The target is an anti-sigma factor antagonist from Janibacter.

Target sequence: MALTISTSNSNGAVVVHCTGEIDVSTASQLRDAVQQVILGGSRSVAIDMTGVSFMDSTGLGVVVGRLKTLRREGGTLTIAATAERVRRVFEITGLDKVFVLYRDPADAARAAAETTG

Starting nanobody, numbered sequentially along the chain: QWQLVESGGGLVQAGGSLRLSCTASGFGPNIFYFGWYRQTAGNEREWVAFIIDNGNIDYADSVKGRFTISRDNAKNTVYLQMNSLKPEDTAVYYCAAMDVDNDIVGHYWGQGTPVTVSS

Folding the sequences together gives this model.
Amino acid sequence: MALTISTSNSNGAVVVHCTGEIDVSTASQLRDAVQQVILGGSRSVAIDMTGVSFMDSTGLGVVVGRLKTLRREGGTLTIAATAERVRRVFEITGLDKVFVLYRDPADAARAAAETTG
Amino acid sequence: QWQLVESGGGLVQAGGSLRLSCTASGFGPNIFYFGWYRQTAGNEREWVAFIIDNGNIDYADSVKGRFTISRDNAKNTVYLQMNSLKPEDTAVYYCAAMDVDNDIVGHYWGQGTPVTVSS
């Protein structure tokens, strides 16, 4: 199983693009990538999971941890995801009401930038 | 070792009330998320309510207006006040917590406390 991560700037936010699967063996890559963005000073962050086919509760924990870190700095974390099984991980906890799930990464990025202001 | 212990379940008549408690031990401070879930035989667990560390709360539509979630951070305890109970509220109720301190990842579950609402 593999996870590929890249970053870009879009609509006033840093977008962390994920492709592959997020589970116990790959979740630390996502954690570290988002953490480096935060340490670099970015406070408006979107995680693009539209390329993610599978995520488990380990991945959800990483997302929560990065949100906690960003909130301490006055920042915002948003998410784009399209695979229903990935969106379901947020929905079964009710955390889709905390992390508003976009389908378009550009919309997630714009929302992160607008909320951080 | 972490532990979530639910209590407060039991048998109650329709229209009655129960207060569930769940105490977390072995977690660090500032548990991000507490949730209550319920499960009937042969079905998936159903989310009931959550409370997160900034005070945000939400409820499933089926319990909104009847159930109230709260937390006591000093005791690492979450509560579910269940009023105007209906027979369809009969289920095993589970506490869940999410804590991400020190790269501890995951969604932690209690053992469950049974609630039976008789008509």

All structures and all gains or losses in binding described here are computed predictions, untested by experiment.

The first design makes the change H107F in the nanobody's CDR3, and the modelled interface is essentially unchanged. Histidine and phenylalanine both rest against target Thr93, which suggests that this contact does not depend on the polar nitrogens of the histidine ring. The starting nanobody remains the current lead.

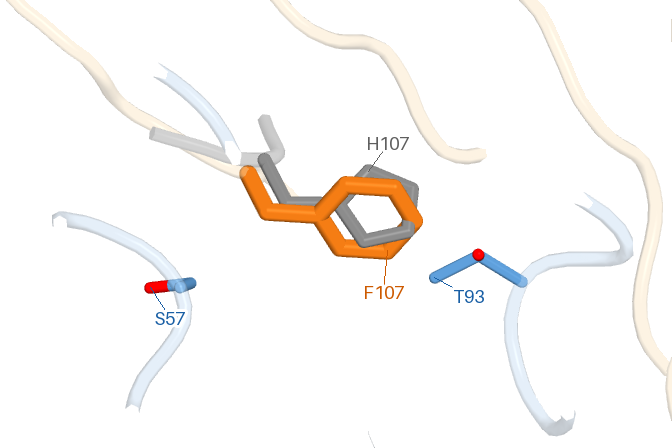
H107F near target Ser57 and Thr93, with the old side chain in gray, the new one in orange and target residues in blue. In every panel, a dashed line is a polar contact in that particular model; a bond that most other predictions lack is treated as absent in the text.

With D58Y, in CDR2, the modelled interface improves. The aspartate touches only target Lys97, whereas the tyrosine lies against both Lys97 and Val98, so a broad ring probably covers their hydrocarbon surface better than a short acid can. Elsewhere, binder Asp103 and Val105 gain contacts, while Tyr37 loses a hydrogen bond and Met98 leaves target Leu60. This design becomes the current lead.

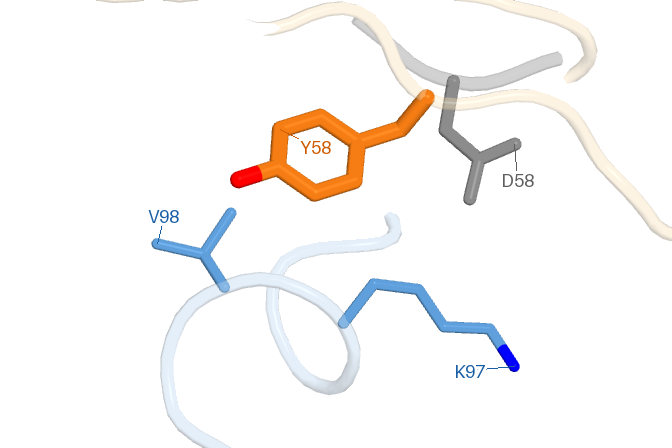
D58Y beside target Lys97 and Val98.

The modelled interface deteriorates when I52M is made in the same loop. Both side chains contact target Val98, so the contacts alone do not explain the result. The branched isoleucine may simply fit more firmly than a flexible methionine, and it is retained.

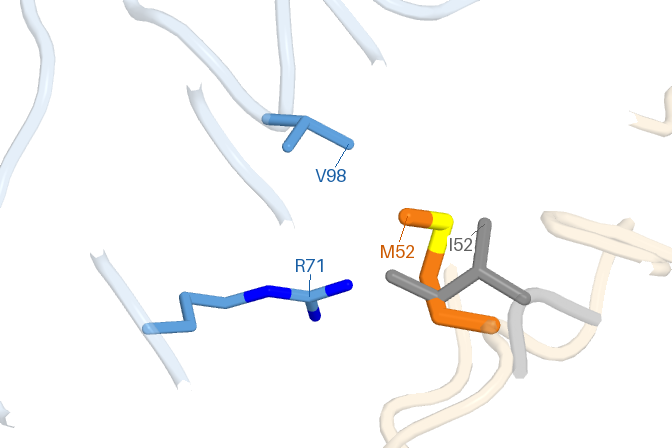
I52M with target Arg71 and Val98.

The next design carries F32Y in CDR1, and the modelled interface deteriorates sharply. Binder Phe32 sits against target Val64, Lys68 and Leu95. Tyrosine keeps Val64 and Lys68 but loses Leu95, and the neighbouring binder Tyr33 stops packing against target Thr93. The added hydroxyl is probably hard to accommodate in this largely nonpolar site, and the change is dropped.

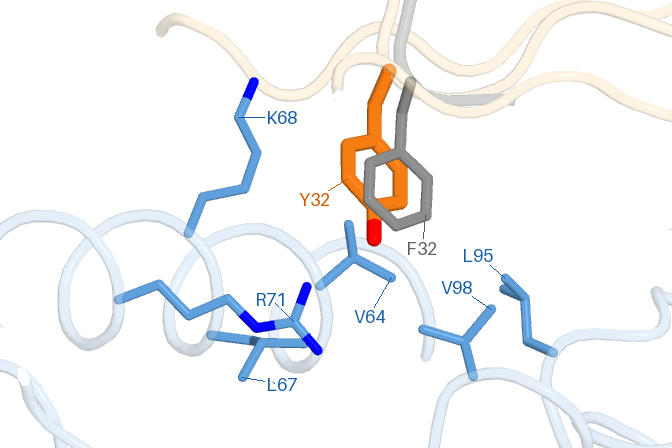
F32Y among target residues including Val64, Leu67, Lys68 and Leu95.

Combining N30D+N54D+V100I leaves the modelled interface about level with the current lead. In CDR1, Asp30 gives up the asparagine's faint contact with target Lys68, while in CDR2, Asp54 turns a marginal contact with target Arg71 into a salt bridge. In CDR3, Ile100 meets target Val64 as valine does, and Val105 loses target Ser57. These effects may cancel or may each be small, and none of the changes is kept.

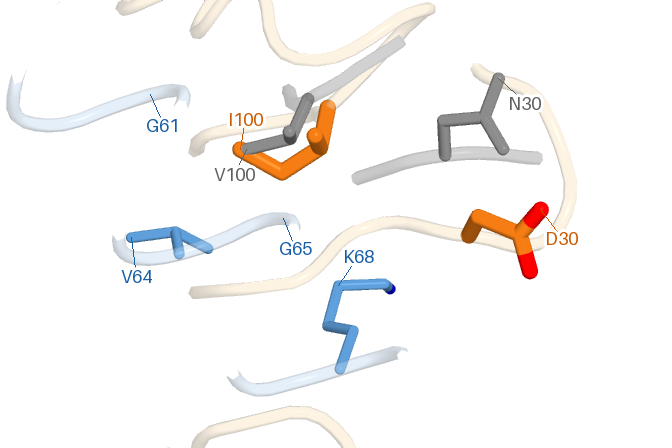
V100I and N30D with target Gly61, Val64, Gly65 and Lys68.

Y33F, in CDR1, causes a large deterioration of the modelled interface. Binder Tyr33 hydrogen-bonds to the backbone of target Thr93 and presses against Thr93 and Leu95. Phenylalanine cannot make that bond and only grazes both residues, so the hydroxyl appears to hold the ring in place. Binder Tyr37 picks up a bond to the same backbone, evidently without compensating, and Tyr33 stays.

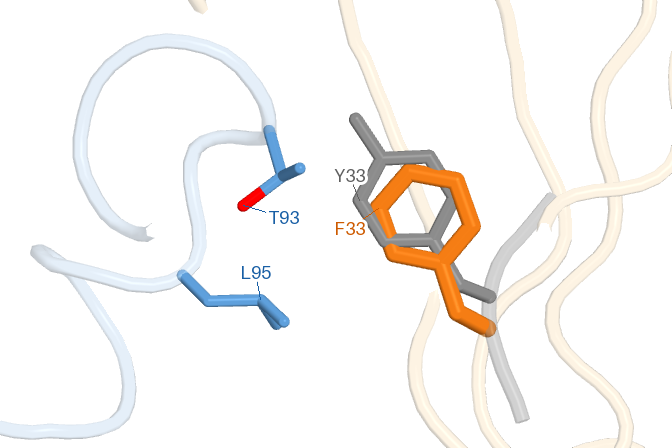
Y33F next to target Thr93 and Leu95.

When V105L is introduced in CDR3, the modelled interface improves greatly. Valine contacts target Ser57 and Gly61, whereas leucine settles against Leu60 on the same helix. Its extra reach probably lets it bury a substantial hydrophobic side chain where valine meets only small residues. The design, now carrying D58Y+V105L, becomes the current lead.

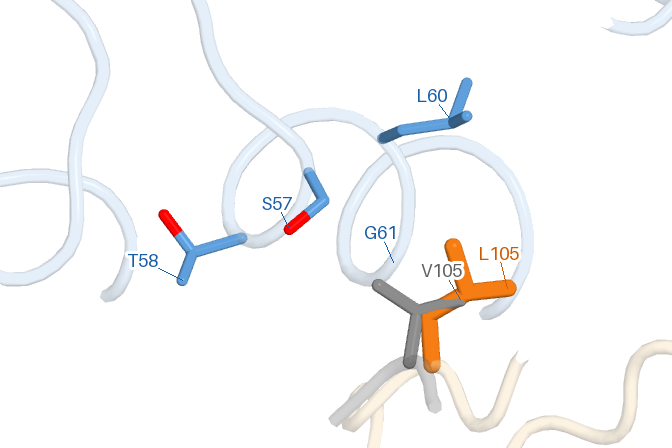
V105L alongside target Ser57, Thr58, Leu60 and Gly61.

On this background, V100I alone makes no appreciable difference to the modelled interface. Isoleucine extends the valine's contact with target Val64 to Gly61 and Lys68, and binder Asp53 and Asp103 gain salt bridges to target Lys68 and Arg31, respectively. The added contacts bring no clear predicted benefit, so Val100 is retained.

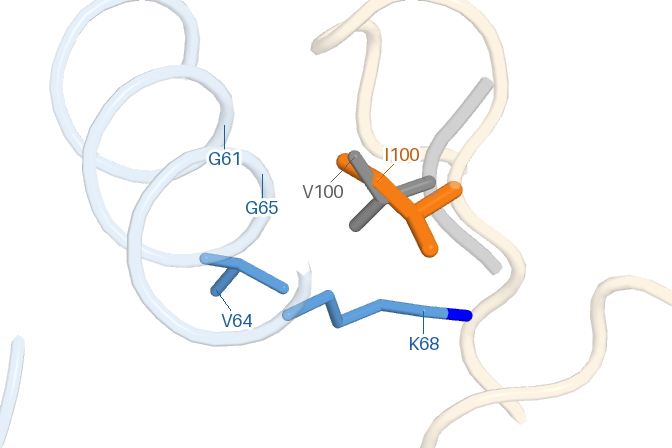
V100I with target Gly61, Val64, Gly65 and Lys68.

Under Y33R+Y58H+V100I, the modelled interface deteriorates markedly. Binder Arg33 preserves the hydrogen bond to the backbone of target Thr93 but not the tyrosine's packing against Thr93 and Leu95. His58 holds target Lys97 but lets go of Val98, and framework Trp47 loses its contacts with target Glu91 and Thr93. Ile100 behaves as it does alone, where it is neutral, so the cost probably lies with one or both of the other changes. The current lead stands.

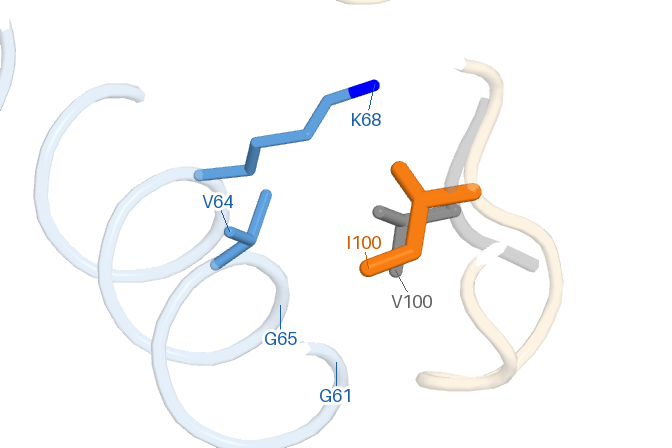
The V100I change of this design, near target Gly61, Val64, Gly65 and Lys68.

F32I+Y58R+M98Y alters all three CDRs, and the modelled interface deteriorates severely. In the current lead, Phe32 contacts target Val64, Leu67, Lys68 and Leu95, Tyr58 covers target Lys97 and Val98, and Met98 lies against target Thr93 and Leu95. The variant cannot be placed reliably on the target, so its contacts are unknown and no single change can be blamed. All three are discarded.

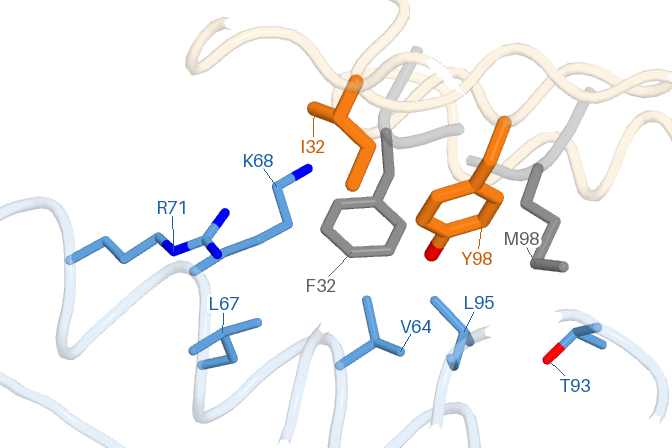
F32I and M98Y, with the variant superimposed on the earlier design's pose, among target residues including Val64, Lys68, Thr93 and Leu95.

With N30S, the modelled interface stays much as it is. Binder Asn30 has no stable contact in the current lead, and serine only brushes target Lys68. Exchanging small polar residues at this peripheral CDR1 position seems to matter little by itself, and the change is not adopted.

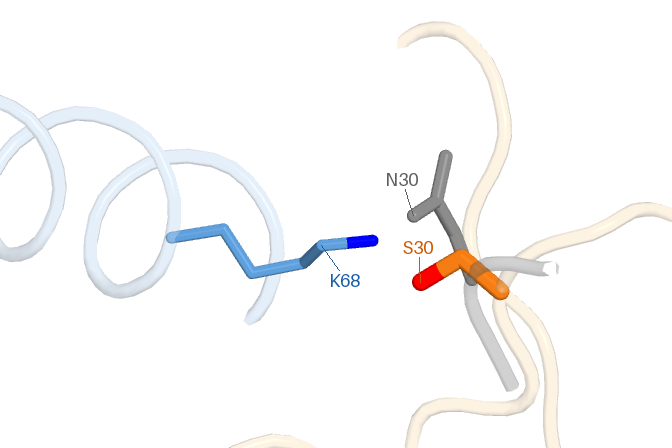
N30S near target Lys68.

A steep deterioration of the modelled interface follows L105H. Histidine loses the leucine's contact with target Leu60 and merely skims Ser57, Thr58 and Gly61. Binder Phe32 also leaves target Leu95, and Asp103 no longer rests against target Arg31 and Val62. Together with the valine result, this suggests that position 105 needs an aliphatic side chain long enough to reach Leu60. Leucine is kept.

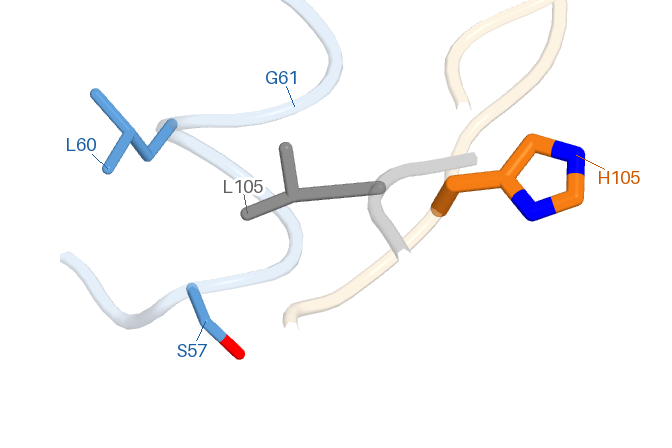
L105H beside target Ser57, Leu60 and Gly61.

The design with I52T also shows a modelled interface that deteriorates strongly. The smaller, polar threonine scarcely reaches target Val98, against which isoleucine packs. Polar contacts rearrange elsewhere, with gains for binder Tyr37 and Asp103 and losses for Trp47 and Asp53. Since methionine fares worse too, the site seems to favor both the hydrophobicity and the shape of isoleucine, which remains in place.

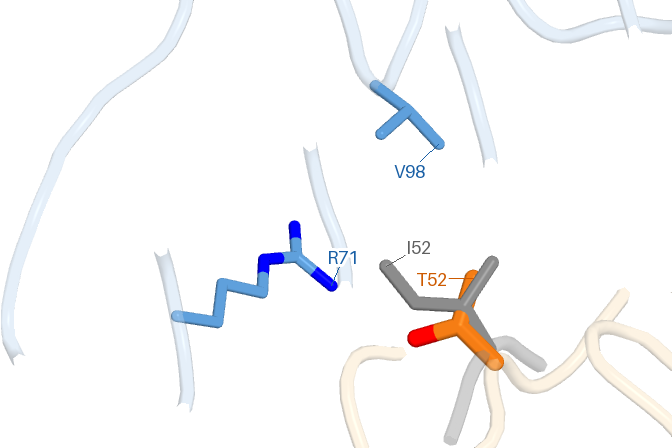
I52T with target Arg71 and Val98.

D103P places a proline in CDR3, and the modelled interface deteriorates greatly. Binder Asp103 contacts target Arg31 and Val62 and forms a salt bridge with Arg66, whereas proline makes no lasting contact. Binder Phe32 also loses target Lys68 and Leu95. The missing charge, the constraint proline puts on the loop, or both could be responsible, and the aspartate is retained.

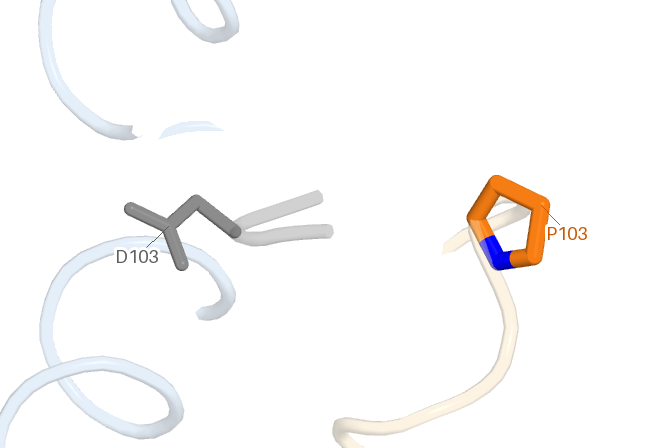
D103P, with the old binder superimposed on the new pose and no target residue near enough to be drawn.

For F32W+I52Q+M98Q, the deterioration of the modelled interface is again large. The changes enlarge the ring that fits among target Val64, Leu67, Lys68 and Leu95, and put polar amides where Ile52 meets target Val98 and Met98 meets target Thr93 and Leu95. Crowding and lost hydrophobic contact are plausible causes, but no dependable pose emerges to check them against. The current lead is unchanged.

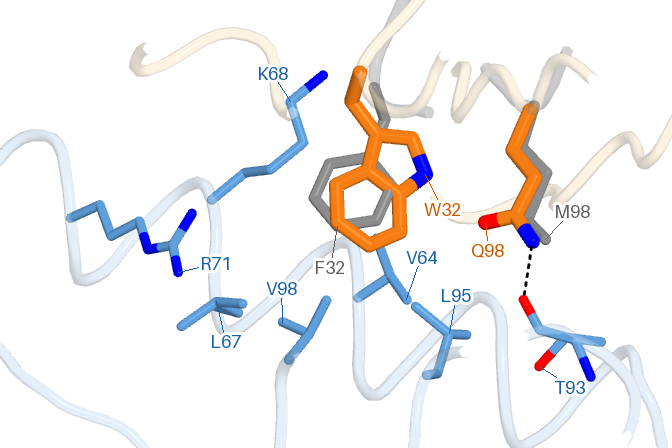
F32W and M98Q among target residues including Val64, Leu67, Lys68, Thr93 and Leu95.

Y33R on its own makes the modelled interface deteriorate sharply. Arginine again bonds to the backbone of target Thr93 without reproducing the ring's packing against Thr93 and Leu95. In the binder framework, Glu44 loses its salt bridge to target Arg88, and Trp47 loses target Glu91 and Thr93. Read alongside Y33F, this implies that the position needs the ring and the hydrogen bond together, and tyrosine stays.

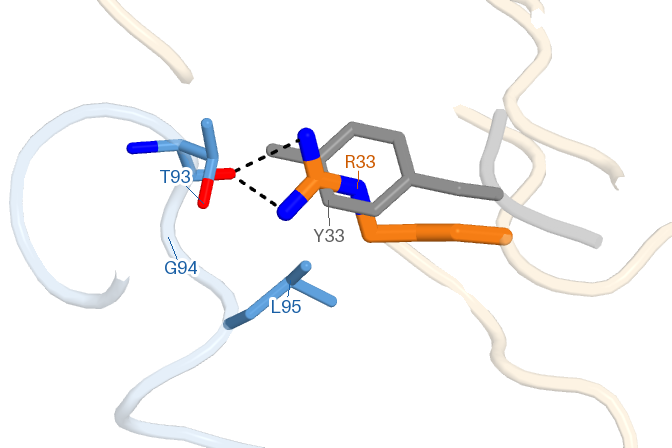
Y33R next to target Thr93, Gly94 and Leu95.

With N30S+G106T+H107M, the modelled interface improves. Unlike the asparagine, Ser30 forms a hydrogen bond with target Lys68, involving the backbone. In CDR3, position 106 has no stable contact before or after, and Met107 loses the histidine's light touch on target Thr93. Binder Val100 gains a backbone hydrogen bond with target Lys68 and Leu105 gains target Gly61, while Tyr33 and Ile52 lose their packing against target Thr93 and Val98, respectively. Because N30S alone is neutral, the CDR3 changes probably contribute, perhaps by reshaping the loop, though their roles cannot be separated. This design becomes the current lead.

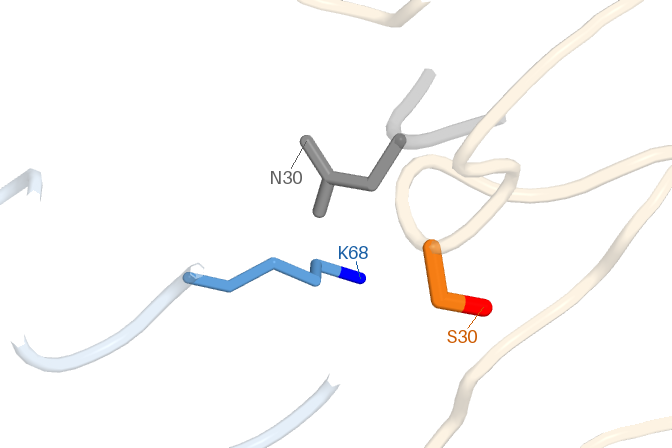
The N30S change of this design, beside target Lys68.

F32G removes a CDR1 side chain entirely, and the modelled interface deteriorates severely. Glycine keeps none of the phenylalanine's contacts with target Val64, Leu67, Lys68 and Leu95, and binder Ser30, Trp47 and Asp103 lose hydrogen bonds to the target. Such widespread losses suggest that the ring helps seat the whole nanobody, and Phe32 is retained.

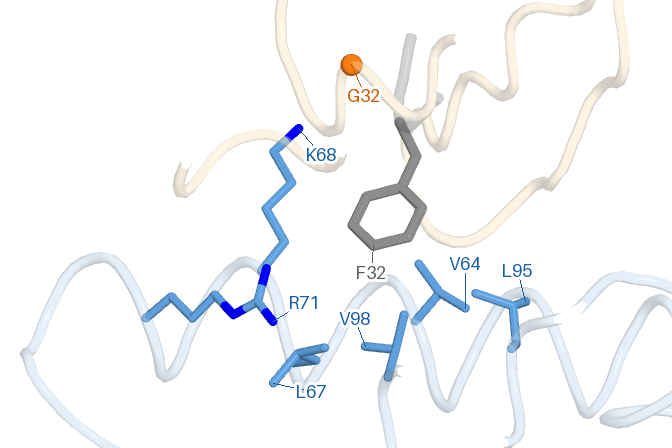
F32G among target residues including Val64, Leu67, Lys68 and Leu95.

The best design overall carries N30S+D58Y+V105L+G106T+H107M. Its modelled interface is greatly improved over that of the starting nanobody and is predicted with confidence.

Its sequence is: QWQLVESGGGLVQAGGSLRLSCTASGFGPSIFYFGWYRQTAGNEREWVAFIIDNGNIYYADSVKGRFTISRDNAKNTVYLQMNSLKPEDTAVYYCAAMDVDNDILTMYWGQGTPVTVSS

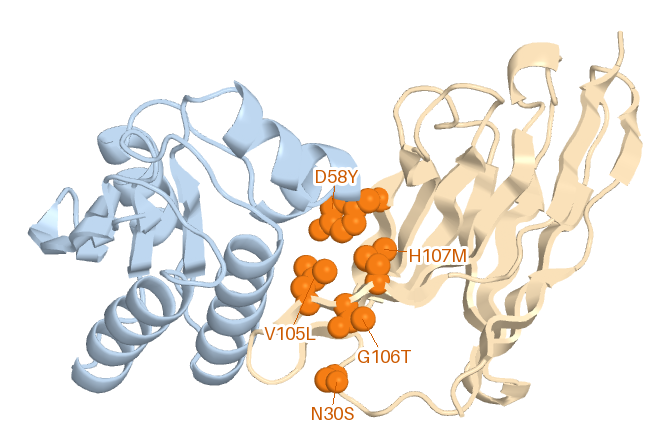
The whole final complex, with the target in pale blue, the binder in pale orange and the side chains that differ from the start as orange spheres.

Against this target, the predictions favor closely fitted hydrophobic side chains over the helical surface formed by target Leu60, Val64, Leu67, Leu95 and Val98. In the binder's CDR1, they favor phenylalanine at 32, spanning target Val64 and Leu95, and tyrosine at 33, combining ring packing with a hydrogen bond to the backbone of target Thr93. They also favor leucine at 105 to reach target Leu60, tyrosine at 58 to cover target Lys97 and Val98, and isoleucine at 52, although its contact with Val98 does not persist in the best design.

Around this core, binder Asp103 pairs with target Arg66 and is strongly preferred to proline, while Asp53 pairs with target Arg71. Binder Trp47, Phe50 and Met98 add packing, but like Asp53 they are never varied alone. Binder positions 30, 100 and 107 tolerate the single changes tried, and Ser30, Thr106 and Met107 are favored as a set. The predictions argue against adding a hydroxyl or removing the ring at 32, giving up either the ring or the hydroxyl at 33, and placing polar side chains at 52 or 105.